Substitutions in a minibinder against a rosid GDSL esterase/lipase

The target was a GDSL esterase/lipase from rosids, or possibly one domain of it, with this sequence: MGARKFGIMSVPLIGCCPFARVDQKHGICSEKLNDFARTFYGMIEALLQRLSSELKGMKYSLGNAYDMSMKIIENPRDSGFENVKRACCGNGMLNGEYPCVKFAGPQLCSNRRKYLFWDLYHPSSAAMKLAARTLYSGDTTFVKPMNFSQLLRSDV

The site comprised a β-strand near the N-terminus, hydrophobic faces of the neighboring helices and a patch of loops.

The starting design was a 65-residue minibinder: MLIVKFPDDGGPPEPVNNDARVTLDDGKLTLVPNPDAPAWRVYPLTDLSDLLALLADAEDADRRA

Predicted starting complex, target first:
């Protein structure tokens, strides 16, 4: 039977979402949660490399969401974002203390396309569009050993 | 964490977990976050267990073929 083809995107900088920043001094990222996200990527990469070597019909594409989100947060304007700390929709500190729910009267930002986060911990549609482009056609900086388009075209 | 299986018959992408909906149409990959399931989980070990279970099932199928 044919190959087993898996596309994977790892955990991003979860410590940098608005909700994780709420409990941090001056709204900085949670270093503890980001350390976990980094360690988790290493575990996934090692697991996939081992299983791919043991399962002849298995192929994968692993996107490094930790590094992808780090690039965005370090240089937001290079990725088209003006805000990487606040949620576009929510309430409370950083607009990310409370979720975006209709009956709670949430505060909505004026341009969601410039926000990395839609709500307290979900990426915006703009962020997911960028991630999808990177996963599908990106180079090995962020997607290894091949991108999703290469994975789909591969024969086993 | 996003985990997607691409079927051998060229059918649509099959998300393994519920962090985002995934579509592939004419070479355009689209990811839509699931607002009811946090895409950025605090406990990613559940996601790892799901991946391991999926790969274990694939290994069993490969051995029987």
């Amino acid at each position: 039977m044919g190959a087993r083809k898996f596309g994977i995107m790892s955990v991003p900088l979860i410590g940098c979402c608005p909700f994780a920043r709420v409990d941090q001094k001056h709204g900085i990222c949670s270093e503890k949660l980001n350390d976990f996200a980094r360690t988790f990527y290493g575990m996934i990469e090692a697991l996939l490399q081992r299983l791919s070597s043991e399962l002849k019909g298995m192929k994968y594409s692993l996107g490094n969401a930790y590094d992808m989100s780090m690039k965005i947060i370090e240089n937001p304007r290079d990725s088209g974002f003006e805000n990487v700390k606040r949620a576009c929709c929510g309430n409370g500190m950083l607009n990310g203390e409370y979720p975006c729910v209709k009956f709670a009267g949430p505060q909505l930002c004026s341009n969601r396309r410039k926000y990395l986060f839609w709500d307290l911990y979900h990426p915006s549609s703009a962020a997911m569009k960028l991630a999808a482009r990177t996963l599908y056609s990106g180079d090995t900086t962020f997607v290894k050993p091949m991108n999703f388009s290469q994975l789909l075209r591969s024969d086993v | 964490m996003l985990i997607v299986k691409f079927p051998d018959d060229g059918g649509p992408p099959e998300p393994v977990n519920n962090d985002a909906r995934v579509t592939l149409d004419d070479g355009k990959l689209t990811l839509v976050p699931n607002p009811d399931a946090p895409a950025w989980r605090v406990y990613p070990l559940t996601d790892l267990s799901d991946l391991l279970a999926l790969l274990a099932d694939a290994e069993d199928a490969d051995r029987r073929a």

Its first strand paired with target Lys5, Gly7 and Met9. Its other strands lay against target Met128, Ala132, Tyr136 and Phe148, its helix met target Leu47 and Leu51, and a loop reached target Pro12, Phe117 and Pro123. All structures and binding effects described here were predicted, not measured. Each mutant was made from, and compared with, the working design, meaning the best design up to that point. Substitutions always refer to the binder.

1. Trp40Asp with Arg41Ala was predicted to bind worse than the starting design. In the binder loop, Trp40 had rested against target Pro12, Ile14, Cys17, Phe117 and Pro123, whereas Arg41 only grazed target Ile14. The mutant could not be placed reliably. A small, charged aspartate probably suited this nonpolar patch poorly, although the two substitutions were not separated.

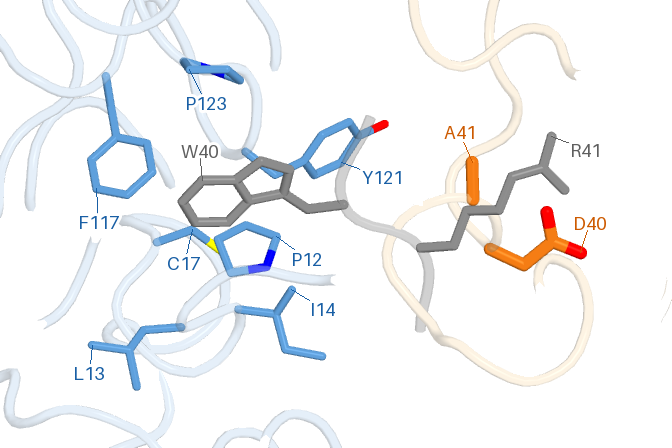
Trp40Asp and Arg41Ala overlaid on the earlier pose near target Pro12, Ile14 and Phe117, with old side chains gray, new ones orange and target residues blue. Throughout, dashed lines are the polar contacts of just the one model drawn; the text goes by what most predictions agree on, which may be fewer bonds.

2. Phe6Ile with Pro44Asp was expected to reduce affinity. Phe6, on the binder's first strand, had made a backbone hydrogen bond with target Lys5 and contacted target Phe148, Leu151 and Leu152. Binder loop residue Pro44 had touched target Phe36. No dependable complex emerged; either the smaller side chain or the new charge beside an aromatic ring could have been responsible.

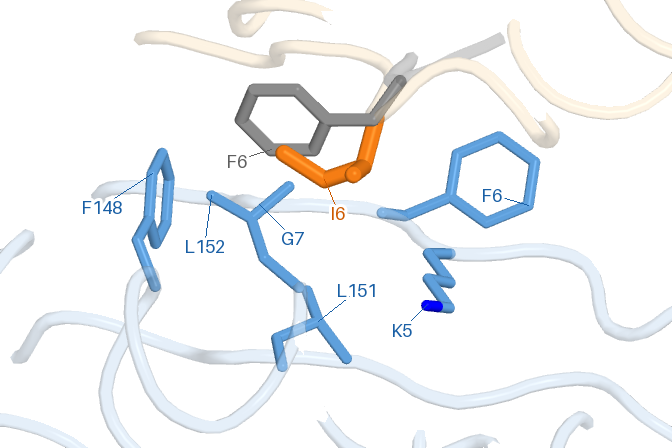
Phe6Ile with target Lys5, Phe148, Leu151 and Leu152.

3. The mutant carrying Leu31Val and Leu51Ile was inferior by the score. Leu31, on the binder's third strand, had lain against target Met128 and Ala132, while binder helix residue Leu51 scarcely reached target Leu47. Both replacements were hydrophobic but β-branched, so shape may have mattered. The binding mode became uncertain, leaving no new contacts to test that idea.

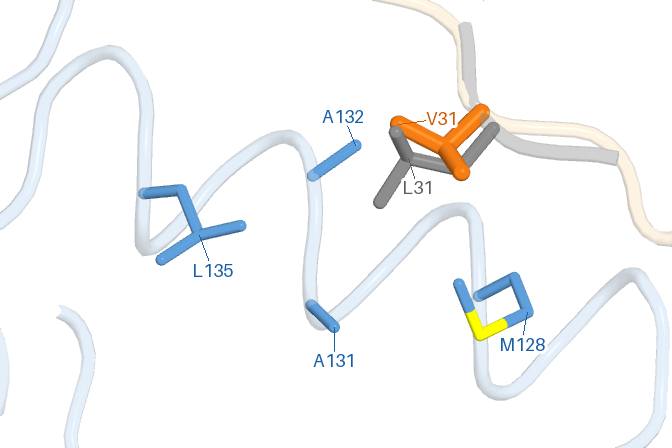
Leu31Val beside target Met128, Ala131, Ala132 and Leu135.

4. Together, Asp8Tyr, Leu24Val, Leu29Ile and Leu31Phe were predicted to be deleterious. Binder loop residue Asp8 had adjoined target Gly2 and Ala3, and the three strand leucines had covered target Met128, Ala132, Tyr136 and Phe148. Reshaping them all at once may have spoiled the fit of the sheet against these helices, but the mutant's position was unresolved.

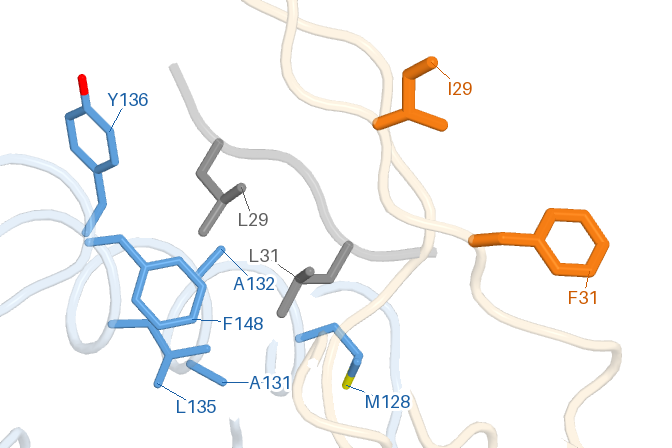
Leu29Ile and Leu31Phe overlaid on the earlier pose near target Met128, Ala132, Tyr136 and Phe148.

5. Val16Leu with Leu52Arg was expected to enhance affinity, and this mutant became the working design. Binder loop residue Val16 had lacked a stable contact, whereas the longer leucine reached target Phe6. In the binder helix, Arg52 preserved the contact with target Leu47, though it brought a like charge near target Arg50. Binder Leu29 and Leu45 also picked up target Leu135 and Phe36, respectively. The added nonpolar packing plausibly outweighed any repulsion.

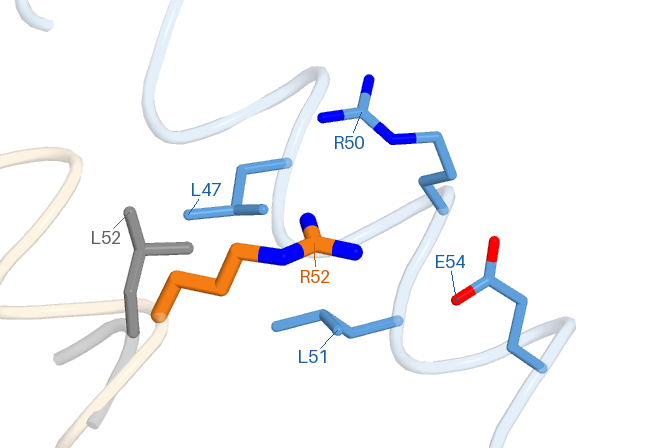
Leu52Arg near target Leu47, Arg50, Leu51 and Glu54.

6. Val4Ile with Val42Pro was predicted to bind better, and both were retained. Binder Ile4 kept the backbone hydrogen bond to target Gly7, while binder position 42 exchanged target Ile14 for Leu33. Nearby, binder Ala37 gained a backbone hydrogen bond to target His122, and binder Trp40 added packing against target Pro12 and Leu13. Binder Leu29 and Ala39 lost target Leu135 and Tyr121, respectively. Proline may have steadied a favorable loop shape, but its effect was not isolated.

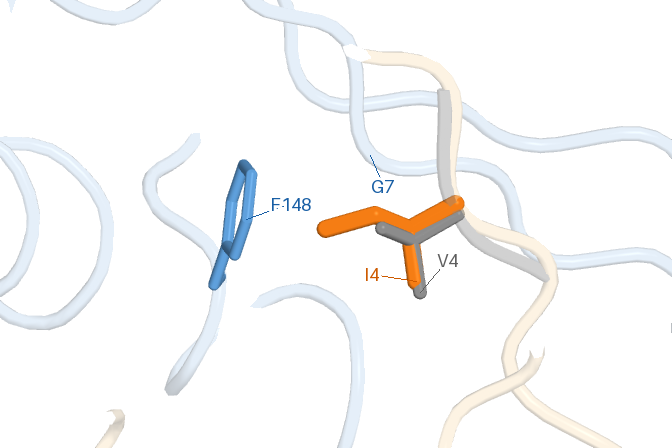
Val4Ile with target Gly7 and Phe148.

7. The combination of Leu31Phe, Trp40Val, Tyr43Phe and Arg52Glu was predicted to be strongly deleterious. Binder Trp40 had spanned the target loop patch and formed a backbone hydrogen bond with target Tyr121; valine merely brushed that tyrosine. Binder position 43 lost target Val11, and neighboring loop contacts disappeared. Binder Phe31 added target Ala131 and Leu135, and binder Glu52 formed a salt bridge with target Arg50, but these gains apparently could not offset the loosened loop.

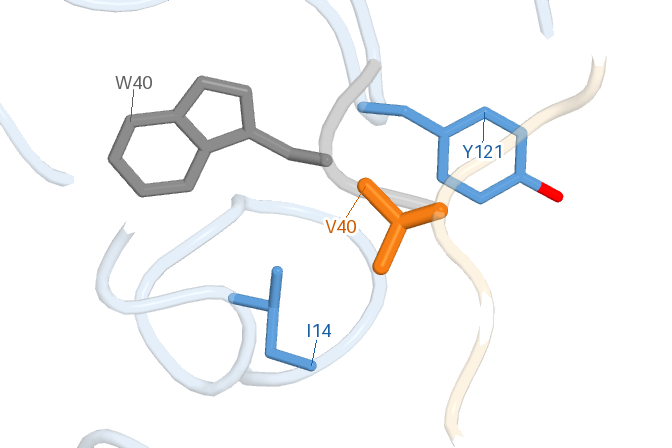
Trp40Val near target Ile14 and Tyr121, with the earlier binder superimposed on the new pose.

8. Ile3Ala, Lys5Asp, Phe6Met and Leu29Tyr were together expected to reduce affinity greatly. Binder Ile3 had made only marginal contact, and binder Lys5 had sat near the like-charged target Arg4, where aspartate might seem attractive. However, binder Phe6 and Leu29 had both engaged the hydrophobic surface around target Phe148. Disturbing that packing was a plausible cause, although no trustworthy model of the complex was obtained.

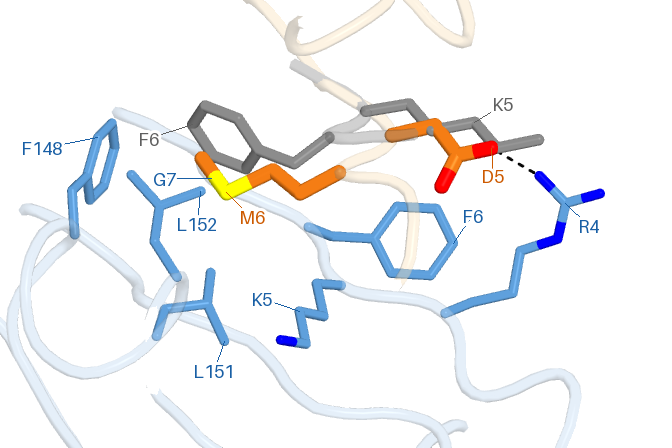
Phe6Met and Lys5Asp with target Arg4, Phe148, Leu151 and Leu152.

9. The mutant with Phe6Tyr, Ala37Thr, Leu45Tyr and Asp62Tyr was predicted to bind far worse. It added a hydroxyl to the binder ring facing target Phe148, Leu151 and Leu152, and enlarged the loop residues that had met target His122, Phe36 and Phe40. It also removed the helix carboxylate that had paired with target Arg4. Crowding or burial of polar groups may have contributed, but the mutant's placement was too uncertain to tell.

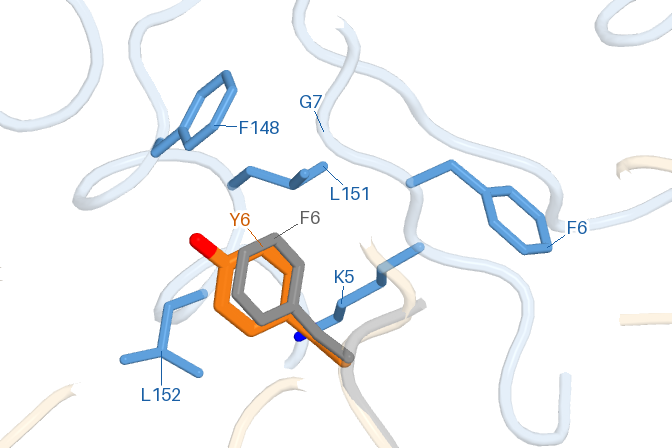
Phe6Tyr beside target Lys5, Phe148, Leu151 and Leu152.

10. Lys5Ala, Leu55Ile, Ala56Ile and Asp62Ala were jointly predicted to be beneficial and entered the working design. Binder Ala5 no longer placed a positive charge near target Arg4, and it touched target Met1 as well as Phe6. In the binder helix, Ile55 kept target Phe6 and Leu51 and added target Met58, while Ile56 newly reached target Leu51. Binder Ala62 gave up the salt bridge to target Arg4 but lay against target Gly2, Ala3 and Arg4. Broader packing and reduced repulsion probably compensated.

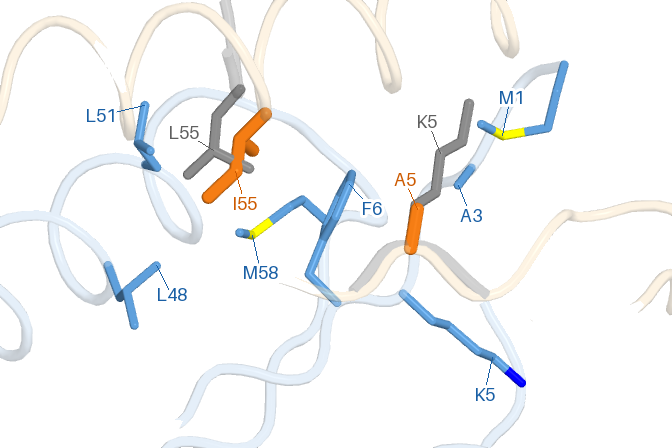
Leu55Ile and Lys5Ala with target Met1, Phe6, Leu51 and Met58.

11. The mutant combining Glu14Met, Pro33Val, Asn34Ser and Trp40Val was far inferior by the score. Binder positions 33 and 34 kept their modest contacts with target Met128 and His122, and position 14 loosened from target Met1. The largest structural change was at binder position 40, where valine retained neither the tryptophan's packing nor its backbone bond to target Tyr121. This loss was the likeliest explanation.

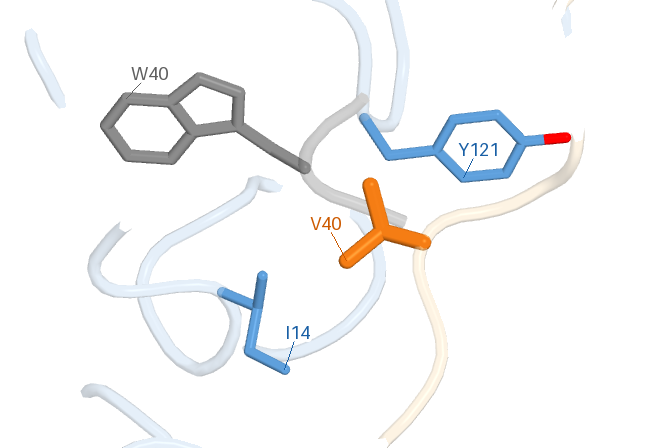
Trp40Val with target Ile14 and Tyr121, the earlier binder overlaid on the new pose.

12. As a group, Leu16Ala, Leu29His, Leu48Ile and Ala58Val were predicted to be very harmful. Binder Leu16 and Ala58 had contacted target Phe6, with Ala58 also bonding to the backbone of target Ala3. Binder Leu29 had met target Ala132, Tyr136 and Phe148, and binder Leu48 had covered target Phe40, Met43, Ile44 and Leu47. The complex could not be modeled with confidence. Shortening, added polarity and altered branching may have disturbed several hydrophobic patches at once.

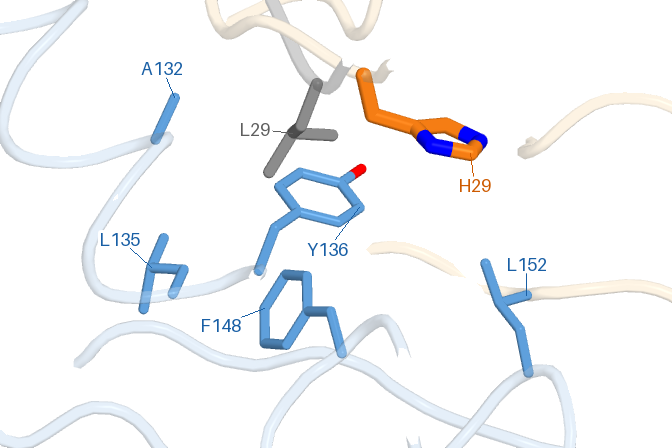
Leu29His near target Ala132, Tyr136 and Phe148.

13. Leu31Lys with Ala39Lys was expected to reduce affinity sharply. Binder Leu31 had occupied the nonpolar surface of target Met128 and Ala132, and binder loop residue Ala39 had abutted target His122. No reliable arrangement was found for the mutant. Either lysine could have incurred the cost of stripping water from a charged group.

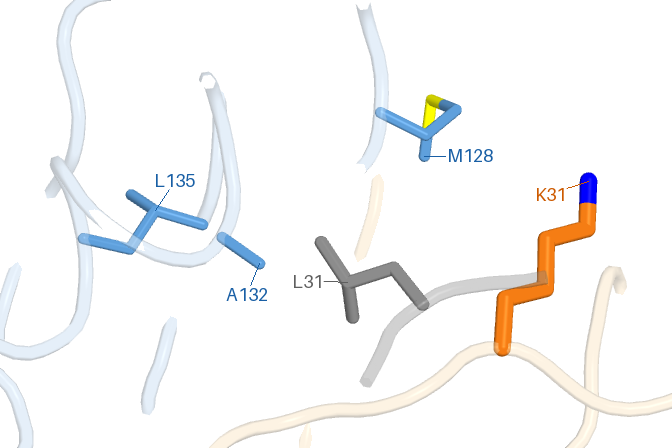
Leu31Lys with target Met128, Ala132 and Leu135.

14. The mutant bearing Ala39Glu, Trp40Arg, Ile55Leu and Glu59Asp was predicted to bind much worse. Binder positions 39 and 40 lost all stable contact with target His122 and the surrounding loop patch, suggesting that a long, charged side chain could not stand in for the indole. In the binder helix, Leu55 no longer reached target Met58, while Asp59 still touched target Leu55.

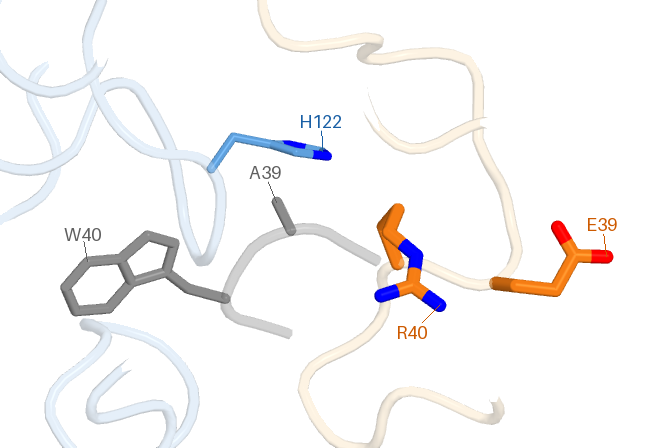
Trp40Arg and Ala39Glu near target His122, with the earlier binder superimposed on the new pose.

15. Arg41Val with Glu59Trp was predicted to be helpful, and both were carried forward. Binder Val41 contacted target Tyr121, as arginine had. Binder Glu59 had touched only target Leu55, whereas tryptophan also lay against target Arg4 and hydrogen-bonded to the backbone of target Lys56, and its own backbone paired with target Ala3. These contacts suggested a role for the indole, which offers a broad face and a hydrogen-bond donor, although it was not tested alone.

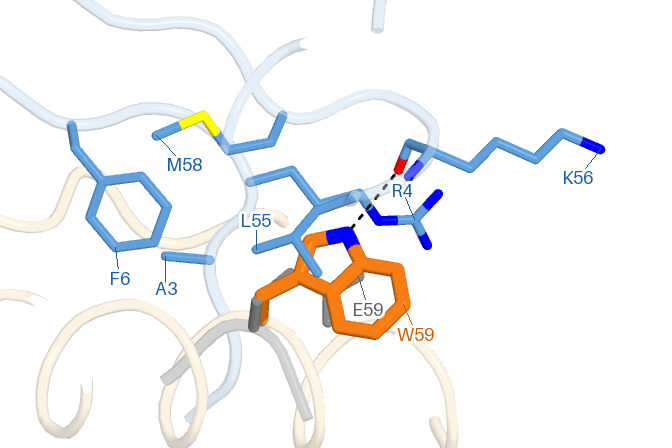
Glu59Trp with target Ala3, Arg4, Leu55 and Lys56.

16. Ile4Val, Phe6Ile, Trp40Val and Leu48Ile were collectively predicted to be deleterious. The binder's first strand kept its backbone bonds at positions 4 and 6, and Ile6 still reached target Phe148, Leu151 and Leu152, though not target Phe6. Binder Ile48 lost target Leu47, and binder Val40 held none of the tryptophan's contacts. The strand thus appeared to accommodate smaller hydrophobic residues more readily than the loop did.

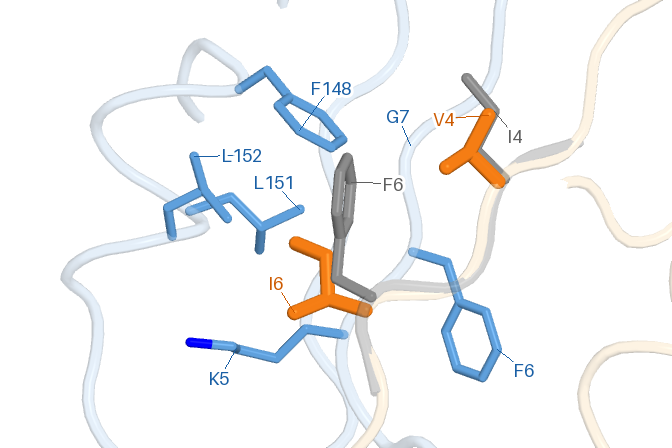
Phe6Ile and Ile4Val beside target Lys5, Gly7, Phe148 and Leu152.

17. The set Leu2Ile, Glu14Arg, Leu48Tyr and Arg52Gln was predicted to be roughly neutral and was not adopted. Binder Ile2 preserved the backbone pairing with target Met9, and binder Arg14 met target Met1 more fully. Binder Tyr48 kept target Met43 and Leu47 but lost target Phe40 and Ile44. Binder Gln52 stayed on target Leu47 and added a hydrogen bond to target Arg50. Small gains and losses may have canceled.

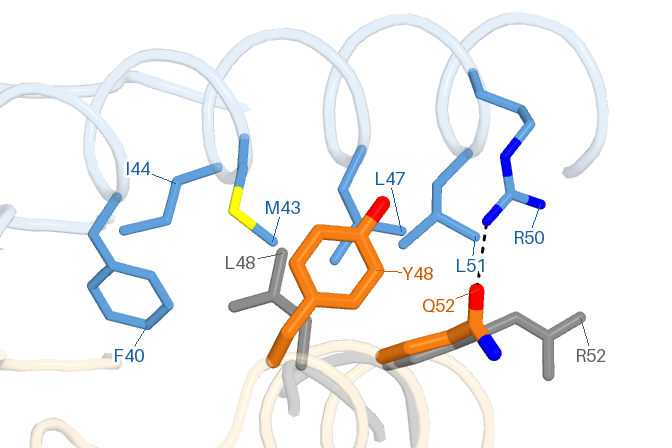
Leu48Tyr and Arg52Gln near target Phe40, Met43, Leu47 and Arg50.

18. Leu29Phe with Trp59Asp was expected to reduce affinity substantially. Binder Phe29 contacted the same target residues as leucine had: Ala132, Tyr136 and Phe148. Binder Asp59 kept only target Leu55, losing the interactions with target Ala3, Arg4 and Lys56. Removal of the indole was the more evident explanation, but binder Ile4 also lost packing against target Gly7 and Phe148, so the bulkier Phe29 may have disturbed the sheet.

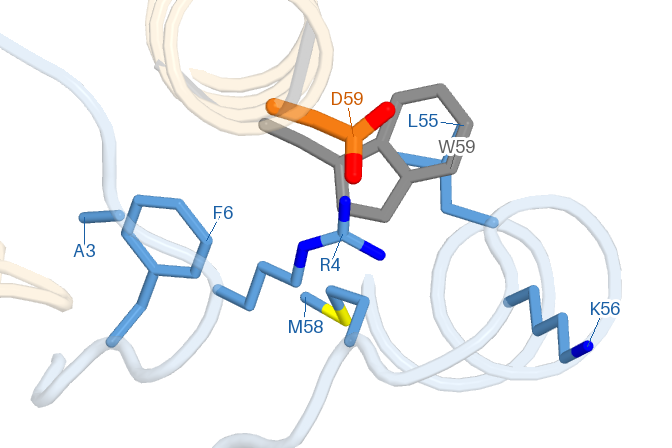
Trp59Asp with target Ala3, Arg4, Leu55 and Lys56.

The best design overall was mutant 15, which had a confidently modeled interface and was predicted to bind far better than the starting design. It carried Val4Ile, Lys5Ala, Val16Leu, Arg41Val, Val42Pro, Leu52Arg, Leu55Ile, Ala56Ile, Glu59Trp and Asp62Ala.

Its sequence was: MLIIAFPDDGGPPEPLNNDARVTLDDGKLTLVPNPDAPAWVPYPLTDLSDLRALIIDAWDAARRA

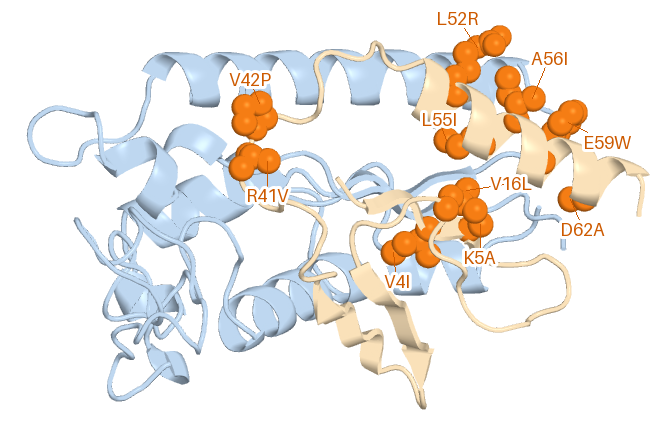
The final complex, with the target pale blue, the binder pale orange and side chains differing from the start shown as orange spheres.

Because every mutant carried several substitutions, preferences at single positions remained inferences. The predictions favored a binder whose positions 2, 4 and 6 paired through the backbone with target Met9, Gly7 and Lys5, with phenylalanine at position 6 facing target Phe148, Leu151 and Leu152. They favored leucines at binder positions 29 and 31 against the target helix bearing Met128, Ala132 and Tyr136, and tryptophan at binder position 40 across the target loop patch, accompanied by proline at 42. Predicted gains came with wider nonpolar coverage of target Phe6, Leu51 and Met58 by binder Leu16, Ile55 and Ile56, with alanines at binder positions 5 and 62, and with tryptophan at binder position 59 beside target Arg4 and Leu55. Binder position 52 accepted arginine or glutamine, both of which still contacted target Leu47.

The predictions disfavored every mutant that replaced binder Phe6, Leu29, Leu31 or Trp40, as well as those with aspartate at position 59. In particular, they argued against small or charged residues in place of either tryptophan, against polar groups on the sheet's hydrophobic face, and against giving up broad packing in exchange for a salt bridge.